# Mutating an antibody against acyl carrier protein

The target is an acyl carrier protein from Henriciella sp. Its binding site combines exposed hydrophobic side chains on helices and loops with a polar loop rich in serine and accessible backbone.

Target sequence: MQINPDLILDYFGNELFIDTSEITNETVLFSSGLIDSFNMINLIMFIEETCQTKITPSEITLDNLDSIEKILTFLSDRSTGD

Starting antibody Fv: VH: QVQLVQSGAEVKKPGSSVKVSCKASGGLSIFDDISWVRQAPGQGLEWMGWIMTIFGNANYAQKFQGRVIITADESSNTAYMELNSLKSEDTAVYYCAKEELETPEKPGRVESIPINIWGQGTMVTVSS VL: DIVLTQTPLSLPVSLGDQASISCRSSQSLVNSNGITFLHWYLQKPGQSPKLLIYKASNRLSGVPDRFSGSGSGTDFTLKISRVEAEDLGVYFCSQNLNGRSITFGAGTKLELK

Modelled complex:
């Protein structure tokens, strides 16, 4: 299944209960304190189910996850490197 | 069963700094978020900030921005709060606290109970 | 910041009375999925705060059923149907609508007349 920015934003609003009115692809998610550890776990599980993939503990990093843009880049790189 | 055990009471002079420790019995999980809350004598509760253990990033209430440093050391299962440039108004009990995992109502979803595990508190007295 | 205003600041009671404590928020604490991020704590003298009620109306396990929470939006109430000596202390409402950015009310001291 293909993931895109709107799908992530919908998940943030509908399932993580975050106000998404000012969230862009570049918005800092974890370093800003916008998303906590429990919602990070939920986000990771959502990505794994949607993309039918497994995110390893070593891949849980700010470089991979700290914005929608970083998440999409990370997932794109995995898809080409399988 | 997680318990948060804090360092002992401190007496400090104005202008100095204090660093309070908070050790998680049973271990500090990479998924633990630790908040710091203080309470001046006879006053209410004041949230100071928090740290996300997995990334080591801290976020602070605006009132404390620039004076407080919150850190975590996973290897020692300990979080720390350092408050600089102490004033007499900083006399308070300082608490560390964390959320607890709620039994899932929805399969495949992790929920939390808001801050429910509190340290015993550390009295910091700032006097000349 | 979200401001929580508690009333009254002091609530003198006799044992066995019903008590009612109000918390008003400067903005709605209900998200788009109808979940309310308003919680109630009790702090007894010399102790750390203890969670009583989370998400407006859910009693934490072990909290007596004489405690009940209600309300939605900006107006919330904690009720104690029959006050007992162990219920004396300071009650705080708290909100965490936006993750870990937490606000506490100023507290309501429940004390004997």
């Amino acid at each position: 299944m293909q993931i895109n920015p709107d799908l992530i934003l919908d998940y943030f609003g509908n399932e993580l209960f975050i106000d998404t009115s000012e969230i862009t692809n570049e918005t800092v998610l974890f370093s800003s304190g916008l998303i906590d550890s429990f919602n990070m776990i939920n986000l990771i599980m959502f990505i794994e189910e949607t993309c039918q993939t497994k995110i390893t503990p070593s891949e849980i990093t700010l470089d991979n996850l700290d914005s929608i843009e970083k998440i999409l880049t990370f997932l794109s790189d995995r898809s080409t490197g399988d | 069963q997680v318990q948060l055990v804090q360092s002992g009471a401190e007496v400090k002079k104005p202008g100095s700094s204090v660093k309070v420790s908070c050790k998680a019995s049973g271990g500090l999980s990479i998924f633990d978020d630790i908040s710091w809350v203080r309470q001046a004598p006879g006053q209410g509760l004041e949230w100071m900030g928090w740290i996300m253990t997995i990334f080591g990033n801290a976020n602070y209430a605006q009132k404390f921005q620039g004076r407080v440093i919150i850190t975590a050391d996973e290897s020692s299962n300990t979080a720390y709060m350092e408050l600089n440039s102490l004033k007499s108004e900083d006399t308070a009990v300082y608490y560390c606290a964390k959320e607890e995992l709620e039994t899932p109502e929805k399969p495949g979803r992790v929920e939390s109970i808001p801050i429910n595990i509190w340290g015993q508190g550390t009295m910091v007295t700032v006097s000349s | 910041d979200i401001v929580l205003t508690q009333t009254p600041l002091s609530l003198p009671v006799s044992l066995g009375d019903q008590a009612s404590i109000s918390c008003r928020s400067s903005q709605s604490l209900v998200n788009s999925n109808g979940i309310t991020f308003l919680h109630w704590y009790l702090q007894k003298p010399g102790q750390s705060p203890k969670l009583l009620i989370y998400k407006a109306s859910n009693r934490l396990s072990g909290v007596p059923d004489r405690f009940s929470g209600s309300g939605s939006g900006t107006d919330f109430t904690l009720k104690i149907s029959r006050v007992e000596a162990e219920d004396l202390g300071v009650y705080f409402c708290s909100q965490n609508l936006n993750g870990r950015s937490i606000t506490f009310g100023a507290g309501t001291k429940l004390e004997l007349k």

Numbering runs sequentially along each chain. All structures and binding outcomes here are computed rather than measured. Each design is compared with the template, the best design so far.

## Heavy-chain F55->L and G108->T

Heavy-chain F55 nestles among target F30, M40, I60, T61 and L62, while G108 grazes target N42 and M45. Do these mutations weaken the binder?

Yes, predicted binding is far weaker. L55 loses target M40 and I60, and T108 stays peripheral. Leucine probably fills this hydrophobic patch less well than a ring.

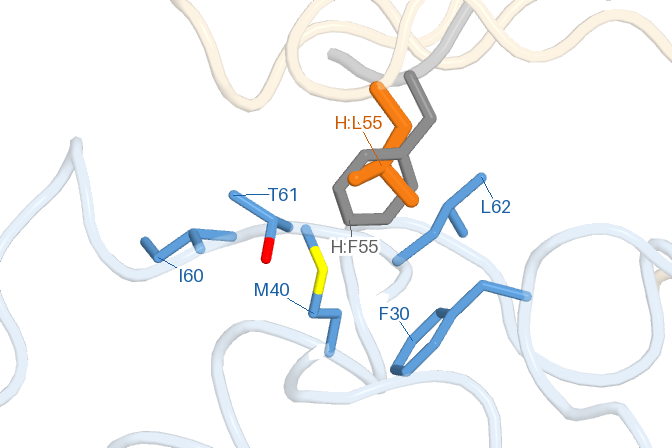
Heavy-chain F55->L (old side chain gray, new orange) with target F30, M40, I60, T61 and L62 (blue). The close-ups each come from a single predicted structure, whose polar contacts are dashed; some don't hold up in repeat predictions, and the text doesn't count them.

## Heavy-chain D33->E and L101->F, light-chain N33->S

Heavy-chain D33 hydrogen-bonds to target S37, and L101 touches target F38. Light-chain N33 bonds to the backbone of target G13 and N14. Which binds more tightly, variant or template?

The template, by a wide predicted margin. E33 keeps its bonds and F101 adds target I41, but S33 loses the backbone bonds. That loss, or crowding by the larger residues, may be responsible.

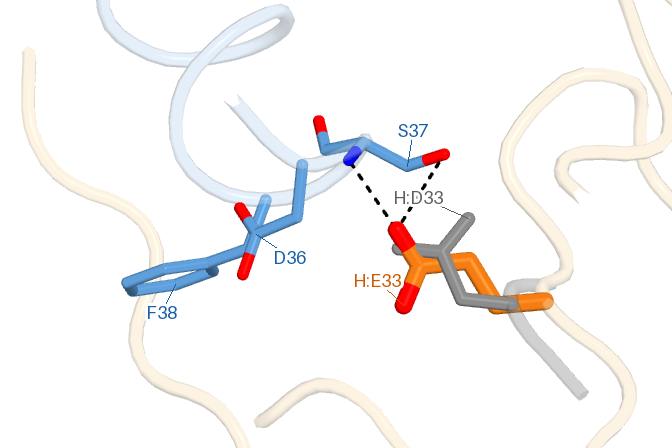
Heavy-chain D33->E with target D36, S37 and F38.

## Heavy-chain F31->L and D33->N, light-chain R100->N

Heavy-chain F31 covers target M40 and I41, and D33 bonds to target S37. Light-chain R100 forms a salt bridge with target D36. Is binding better afterward?

No, it is predicted to be much worse. L31 gains a backbone bond to target S37 but loses M40, N33 loses its bond to the S37 backbone, and the salt bridge disappears. Any of these losses could contribute.

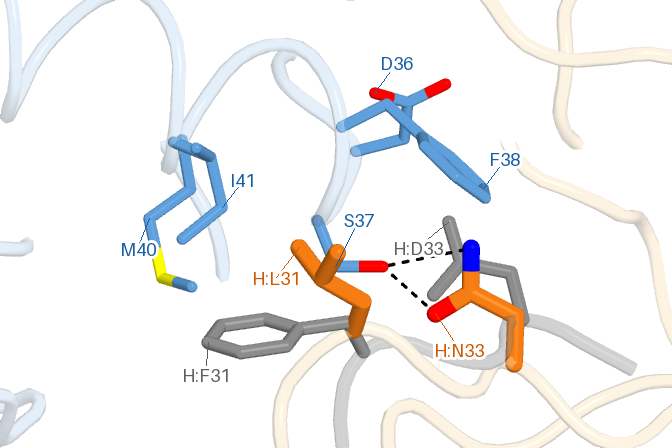
Heavy-chain F31->L and D33->N with target D36, S37, M40 and I41.

## Light-chain S32->V and I35->T

Light-chain S32 skims target G13, and I35 rests against target F17. Are these mutations likely to harm binding?

No, they are predicted to be neutral. V32 makes no lasting contact, and T35 still meets F17. Heavy-chain K106 loses its salt bridge to target E15, suggesting that bridge is dispensable.

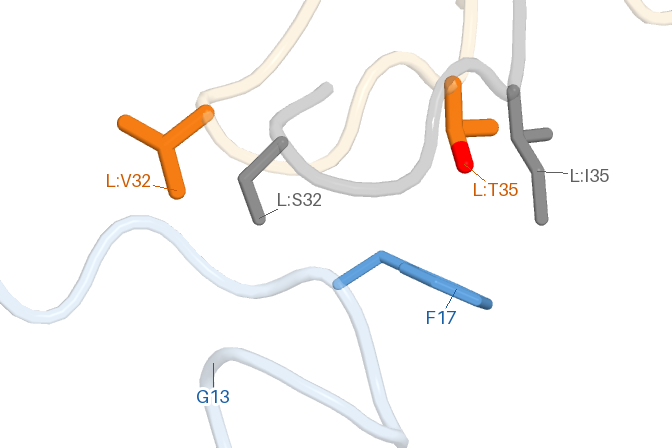
Light-chain S32->V and I35->T with target G13 and F17.

## Heavy-chain I54->G and L101->S

Heavy-chain I54 touches target M40 and I60, while L101 meets target F38. Would shrinking both mature affinity?

No, predicted affinity erodes sharply. G54 loses both contacts, although S101 still reaches F38. Burying less hydrophobic surface is the likely cost.

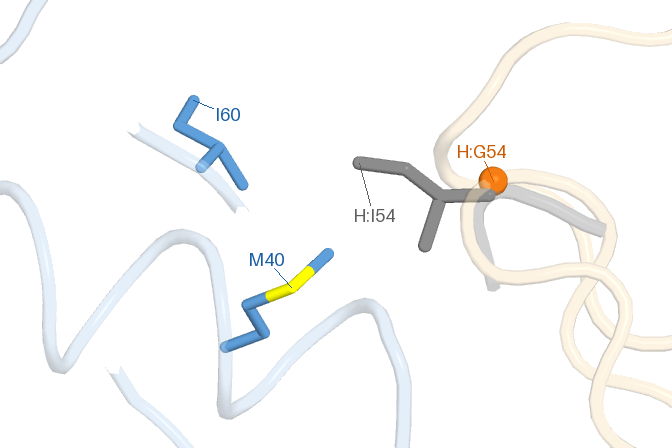
Heavy-chain I54->G with target M40 and I60.

## Heavy-chain N57->L, light-chain R100->M

Heavy-chain N57 bonds to the backbone of target F30, and light-chain R100 pairs with target D36. Where does this variant stand?

Behind the template, in the prediction. L57 touches target F30, S31 and L62, and M100 touches D36. This packing apparently fails to repay the lost hydrogen bond and salt bridge.

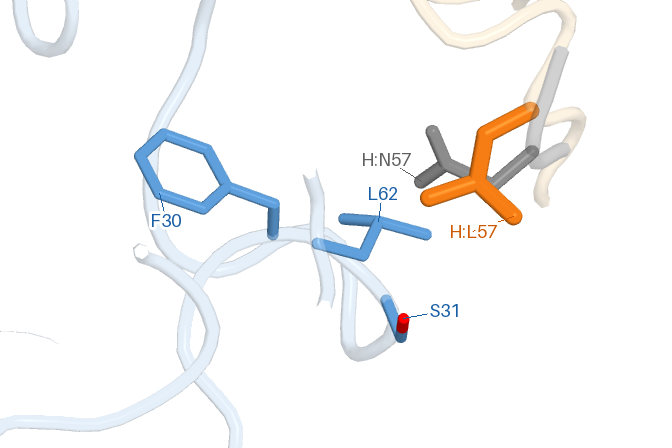
Heavy-chain N57->L with target F30, S31 and L62.

## Heavy-chain P107->K, light-chain G99->T

Neither original residue holds a steady contact with the target. Does replacing them weaken the binder?

No, predicted binding is stronger, and both mutations enter the template. K107 makes no lasting contact, but T99 hydrogen-bonds to the backbone of target G33 and L34 and touches D36. Threonine seems the likelier contributor, though it is not tested alone.

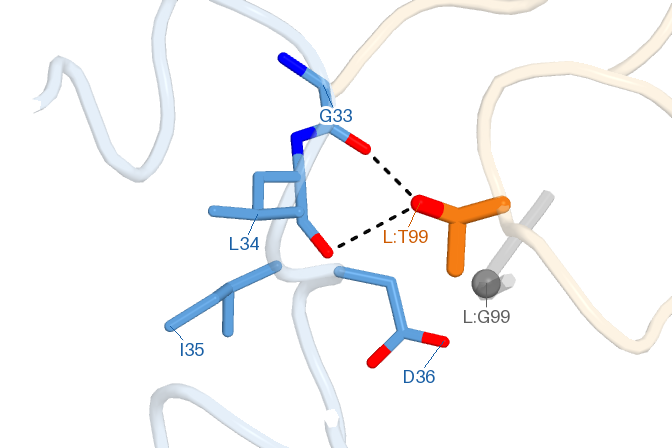
Light-chain G99->T with target G33, L34, I35 and D36.

## Heavy-chain M52->I, light-chain T99->L

Heavy-chain M52 spans target F30, S37 and M40, while light-chain T99 bonds to the target's loop backbone. Which binds more tightly, variant or template?

The prediction strongly favors the template. I52 reaches only F30, and L99 touches target D36 without bonding to the loop. Methionine's reach and threonine's hydroxyl may both matter.

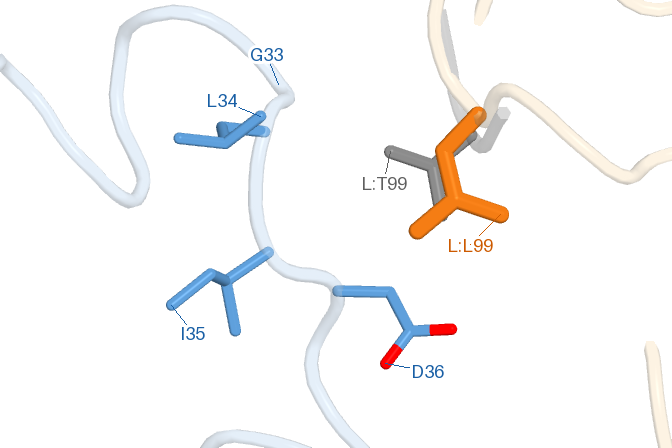
Light-chain T99->L with target G33, L34, I35 and D36.

## Heavy-chain F31->Y, N57->V and G108->N

Heavy-chain F31 covers target M40 and I41, N57 contacts target F30 and S31, and G108 has no stable partner. Is binding better afterward?

Better, yes, as modelled, and all three carry forward. Y31 keeps the same partners, V57 retains S31 but loses the F30 bond, and N108 brushes target N42 and M45. These contacts do not explain the gain.

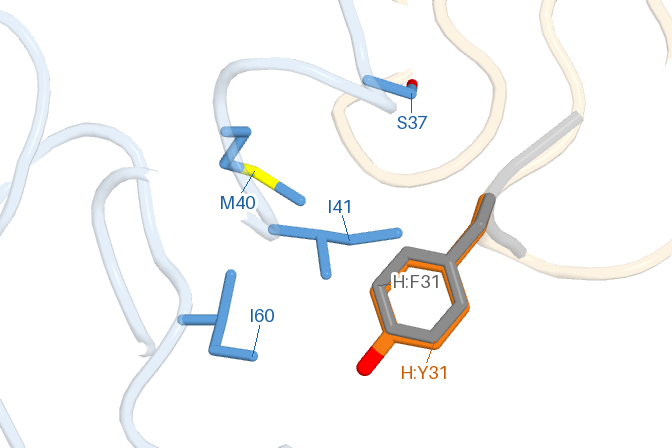
Heavy-chain F31->Y with target S37, M40, I41 and I60.

## Heavy-chain I54->S, light-chain R100->W

Heavy-chain I54 meets target M40 and I60, while light-chain R100 now leans on target S32. Are these mutations likely to be harmful?

Yes, the predicted harm is large. S54 only grazes M40, and W100 shifts to target L34. Lost hydrophobic packing is again a plausible cause, though tryptophan's bulk may contribute.

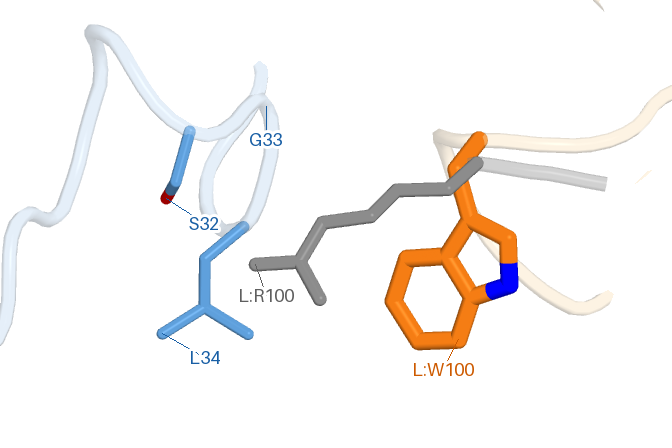
Light-chain R100->W with target S32, G33 and L34.

## Light-chain N31->K and R100->N

Light-chain N31 scarcely reaches target F17, and R100 rests on target S32. Would these mutations mature affinity?

Yes, predicted affinity rises, and both join the template. K31 lies against F17 and bonds to its backbone, while N100 bonds to the S32 backbone and touches target G33. The added hydrogen bonds probably help. R100->N appeared earlier in a much poorer design, so its context may matter.

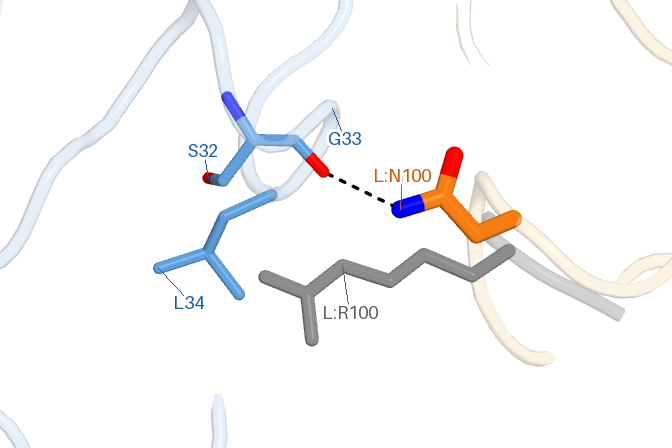
Light-chain R100->N with target S32, G33 and L34.

## Heavy-chain Y31->H, light-chain T99->H

Heavy-chain Y31 covers target M40 and I41, and light-chain T99 bonds to target G33. Where does this variant stand?

About level in predicted binding, so the template stays. H31 meets target F38 and I41, while H99 touches target D36 but loses the bond. New packing by heavy-chain I30 against M40 and I41 may compensate.

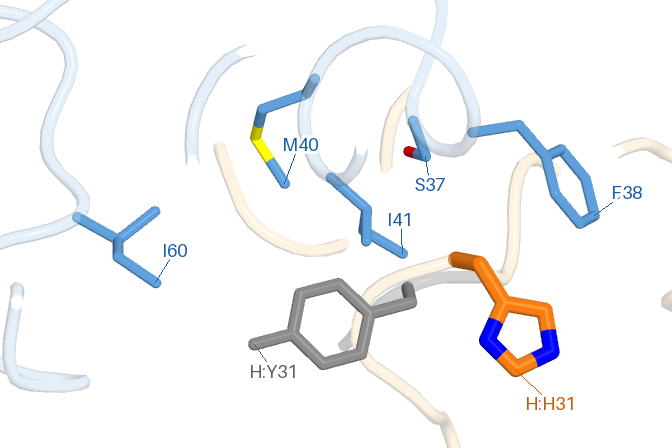
Heavy-chain Y31->H with target F38, M40 and I41.

## Heavy-chain D33->Y and N108->W

Heavy-chain D33 bonds to target S37, while N108 skims target N42, M45 and E49. Do these aromatic replacements weaken the binder?

Yes, predicted binding is far weaker. The modelled complex is too uncertain to read contacts from, but tyrosine may be too large for the space beside S37.

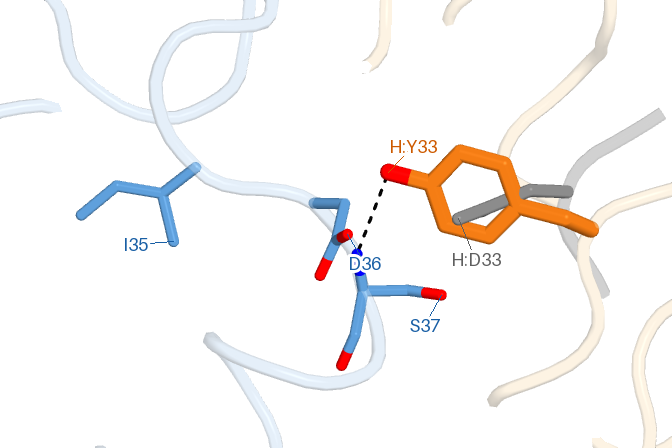
Heavy-chain D33->Y with target I35, D36 and S37.

## Heavy-chain I54->L and N59->T

Heavy-chain I54 touches target M40 and I60, and N59 bonds to the backbone of target S31. Which binds more tightly, variant or template?

The template is predicted to. L54 keeps both partners, but T59 loses its bond, and light-chain N100 loses its own to target S32. A looser hold on this loop is the likely explanation.

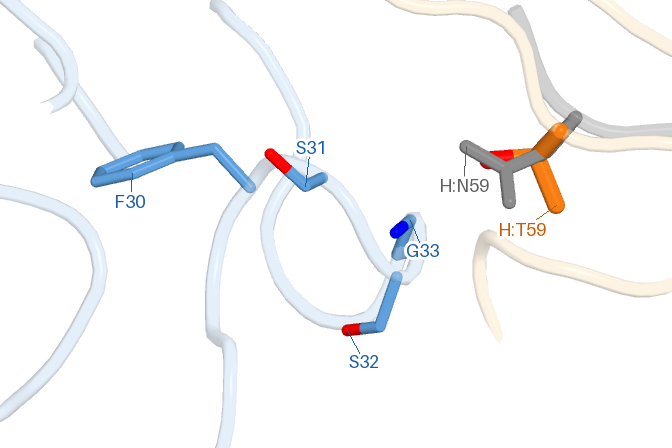
Heavy-chain N59->T with target F30, S31, S32 and G33.

## Heavy-chain F55->L and R109->S, light-chain N100->V

Heavy-chain F55 occupies the patch around target F30. Heavy-chain R109 and light-chain N100 bond to the backbones of target E15 and S32, respectively. Is binding better afterward?

No, it is predicted to be far worse. L55 keeps the ring's partners this time, but both backbone bonds vanish, as does that of heavy-chain N59. Those losses may compound a poorer leucine fit.

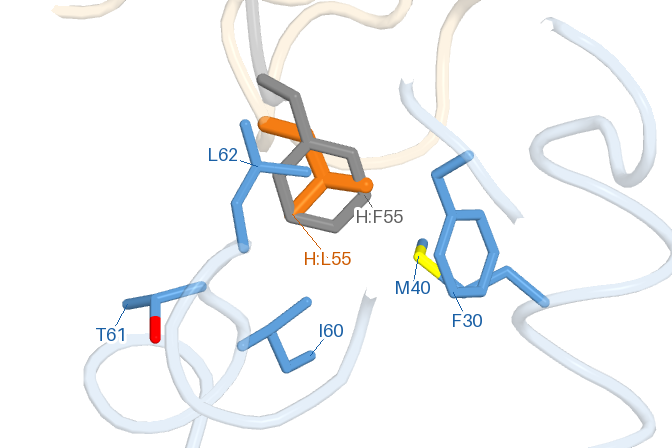
Heavy-chain F55->L with target F30, M40, I60, T61 and L62.

## Heavy-chain D33->I and S112->H

Heavy-chain D33 bonds to target S37 near the like-charged D36, while S112 touches target F38. Are these mutations likely to be harmful?

Yes, severely so in the prediction. I33 meets D36 and F38, and H112 keeps F38. Removing the charge repulsion apparently cannot offset losing the S37 bonds and other nearby contacts.

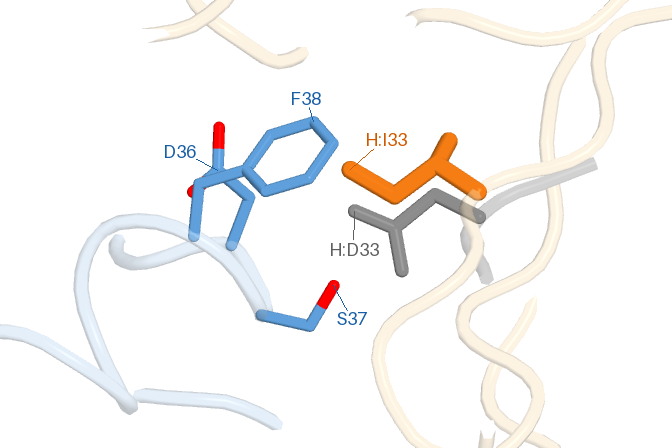
Heavy-chain D33->I with target D36, S37 and F38.

## What this target wants

The best design combines heavy-chain F31->Y, N57->V, P107->K and G108->N with light-chain N31->K, G99->T and R100->N. It is predicted to bind far better than the start, with a confidently modelled interface.

Final sequence: VH: QVQLVQSGAEVKKPGSSVKVSCKASGGLSIYDDISWVRQAPGQGLEWMGWIMTIFGVANYAQKFQGRVIITADESSNTAYMELNSLKSEDTAVYYCAKEELETPEKKNRVESIPINIWGQGTMVTVSS VL: DIVLTQTPLSLPVSLGDQASISCRSSQSLVKSNGITFLHWYLQKPGQSPKLLIYKASNRLSGVPDRFSGSGSGTDFTLKISRVEAEDLGVYFCSQNLNTNSITFGAGTKLELK

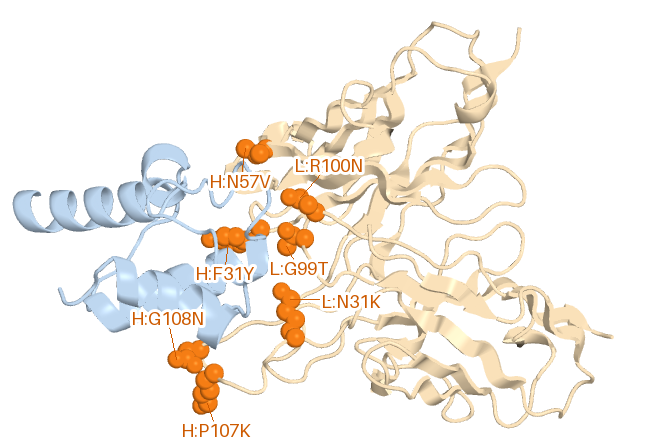
The final complex, with the target pale blue, the binder pale orange and mutated side chains as orange spheres.

Every design changes several residues, so individual preferences are inferences. The predictions favor hydrophobic cover over target F30, M40, I41 and I60, supplied by heavy-chain M52, I54, F55 and an aromatic residue at 31. Heavy-chain L101 and V110 cover target F38.

They also favor compact hydrogen-bonding side chains: heavy-chain D33 at target S37, and heavy-chain N59 with light-chain T99 and N100 along the target backbone from S31 to G33. Light-chain K31 adds a backbone bond at target F17.

The starting salt bridges appear expendable. The predictions argue against shrinking the central hydrophobic residues, replacing heavy-chain D33, or putting purely hydrophobic side chains at light-chain 99 and 100.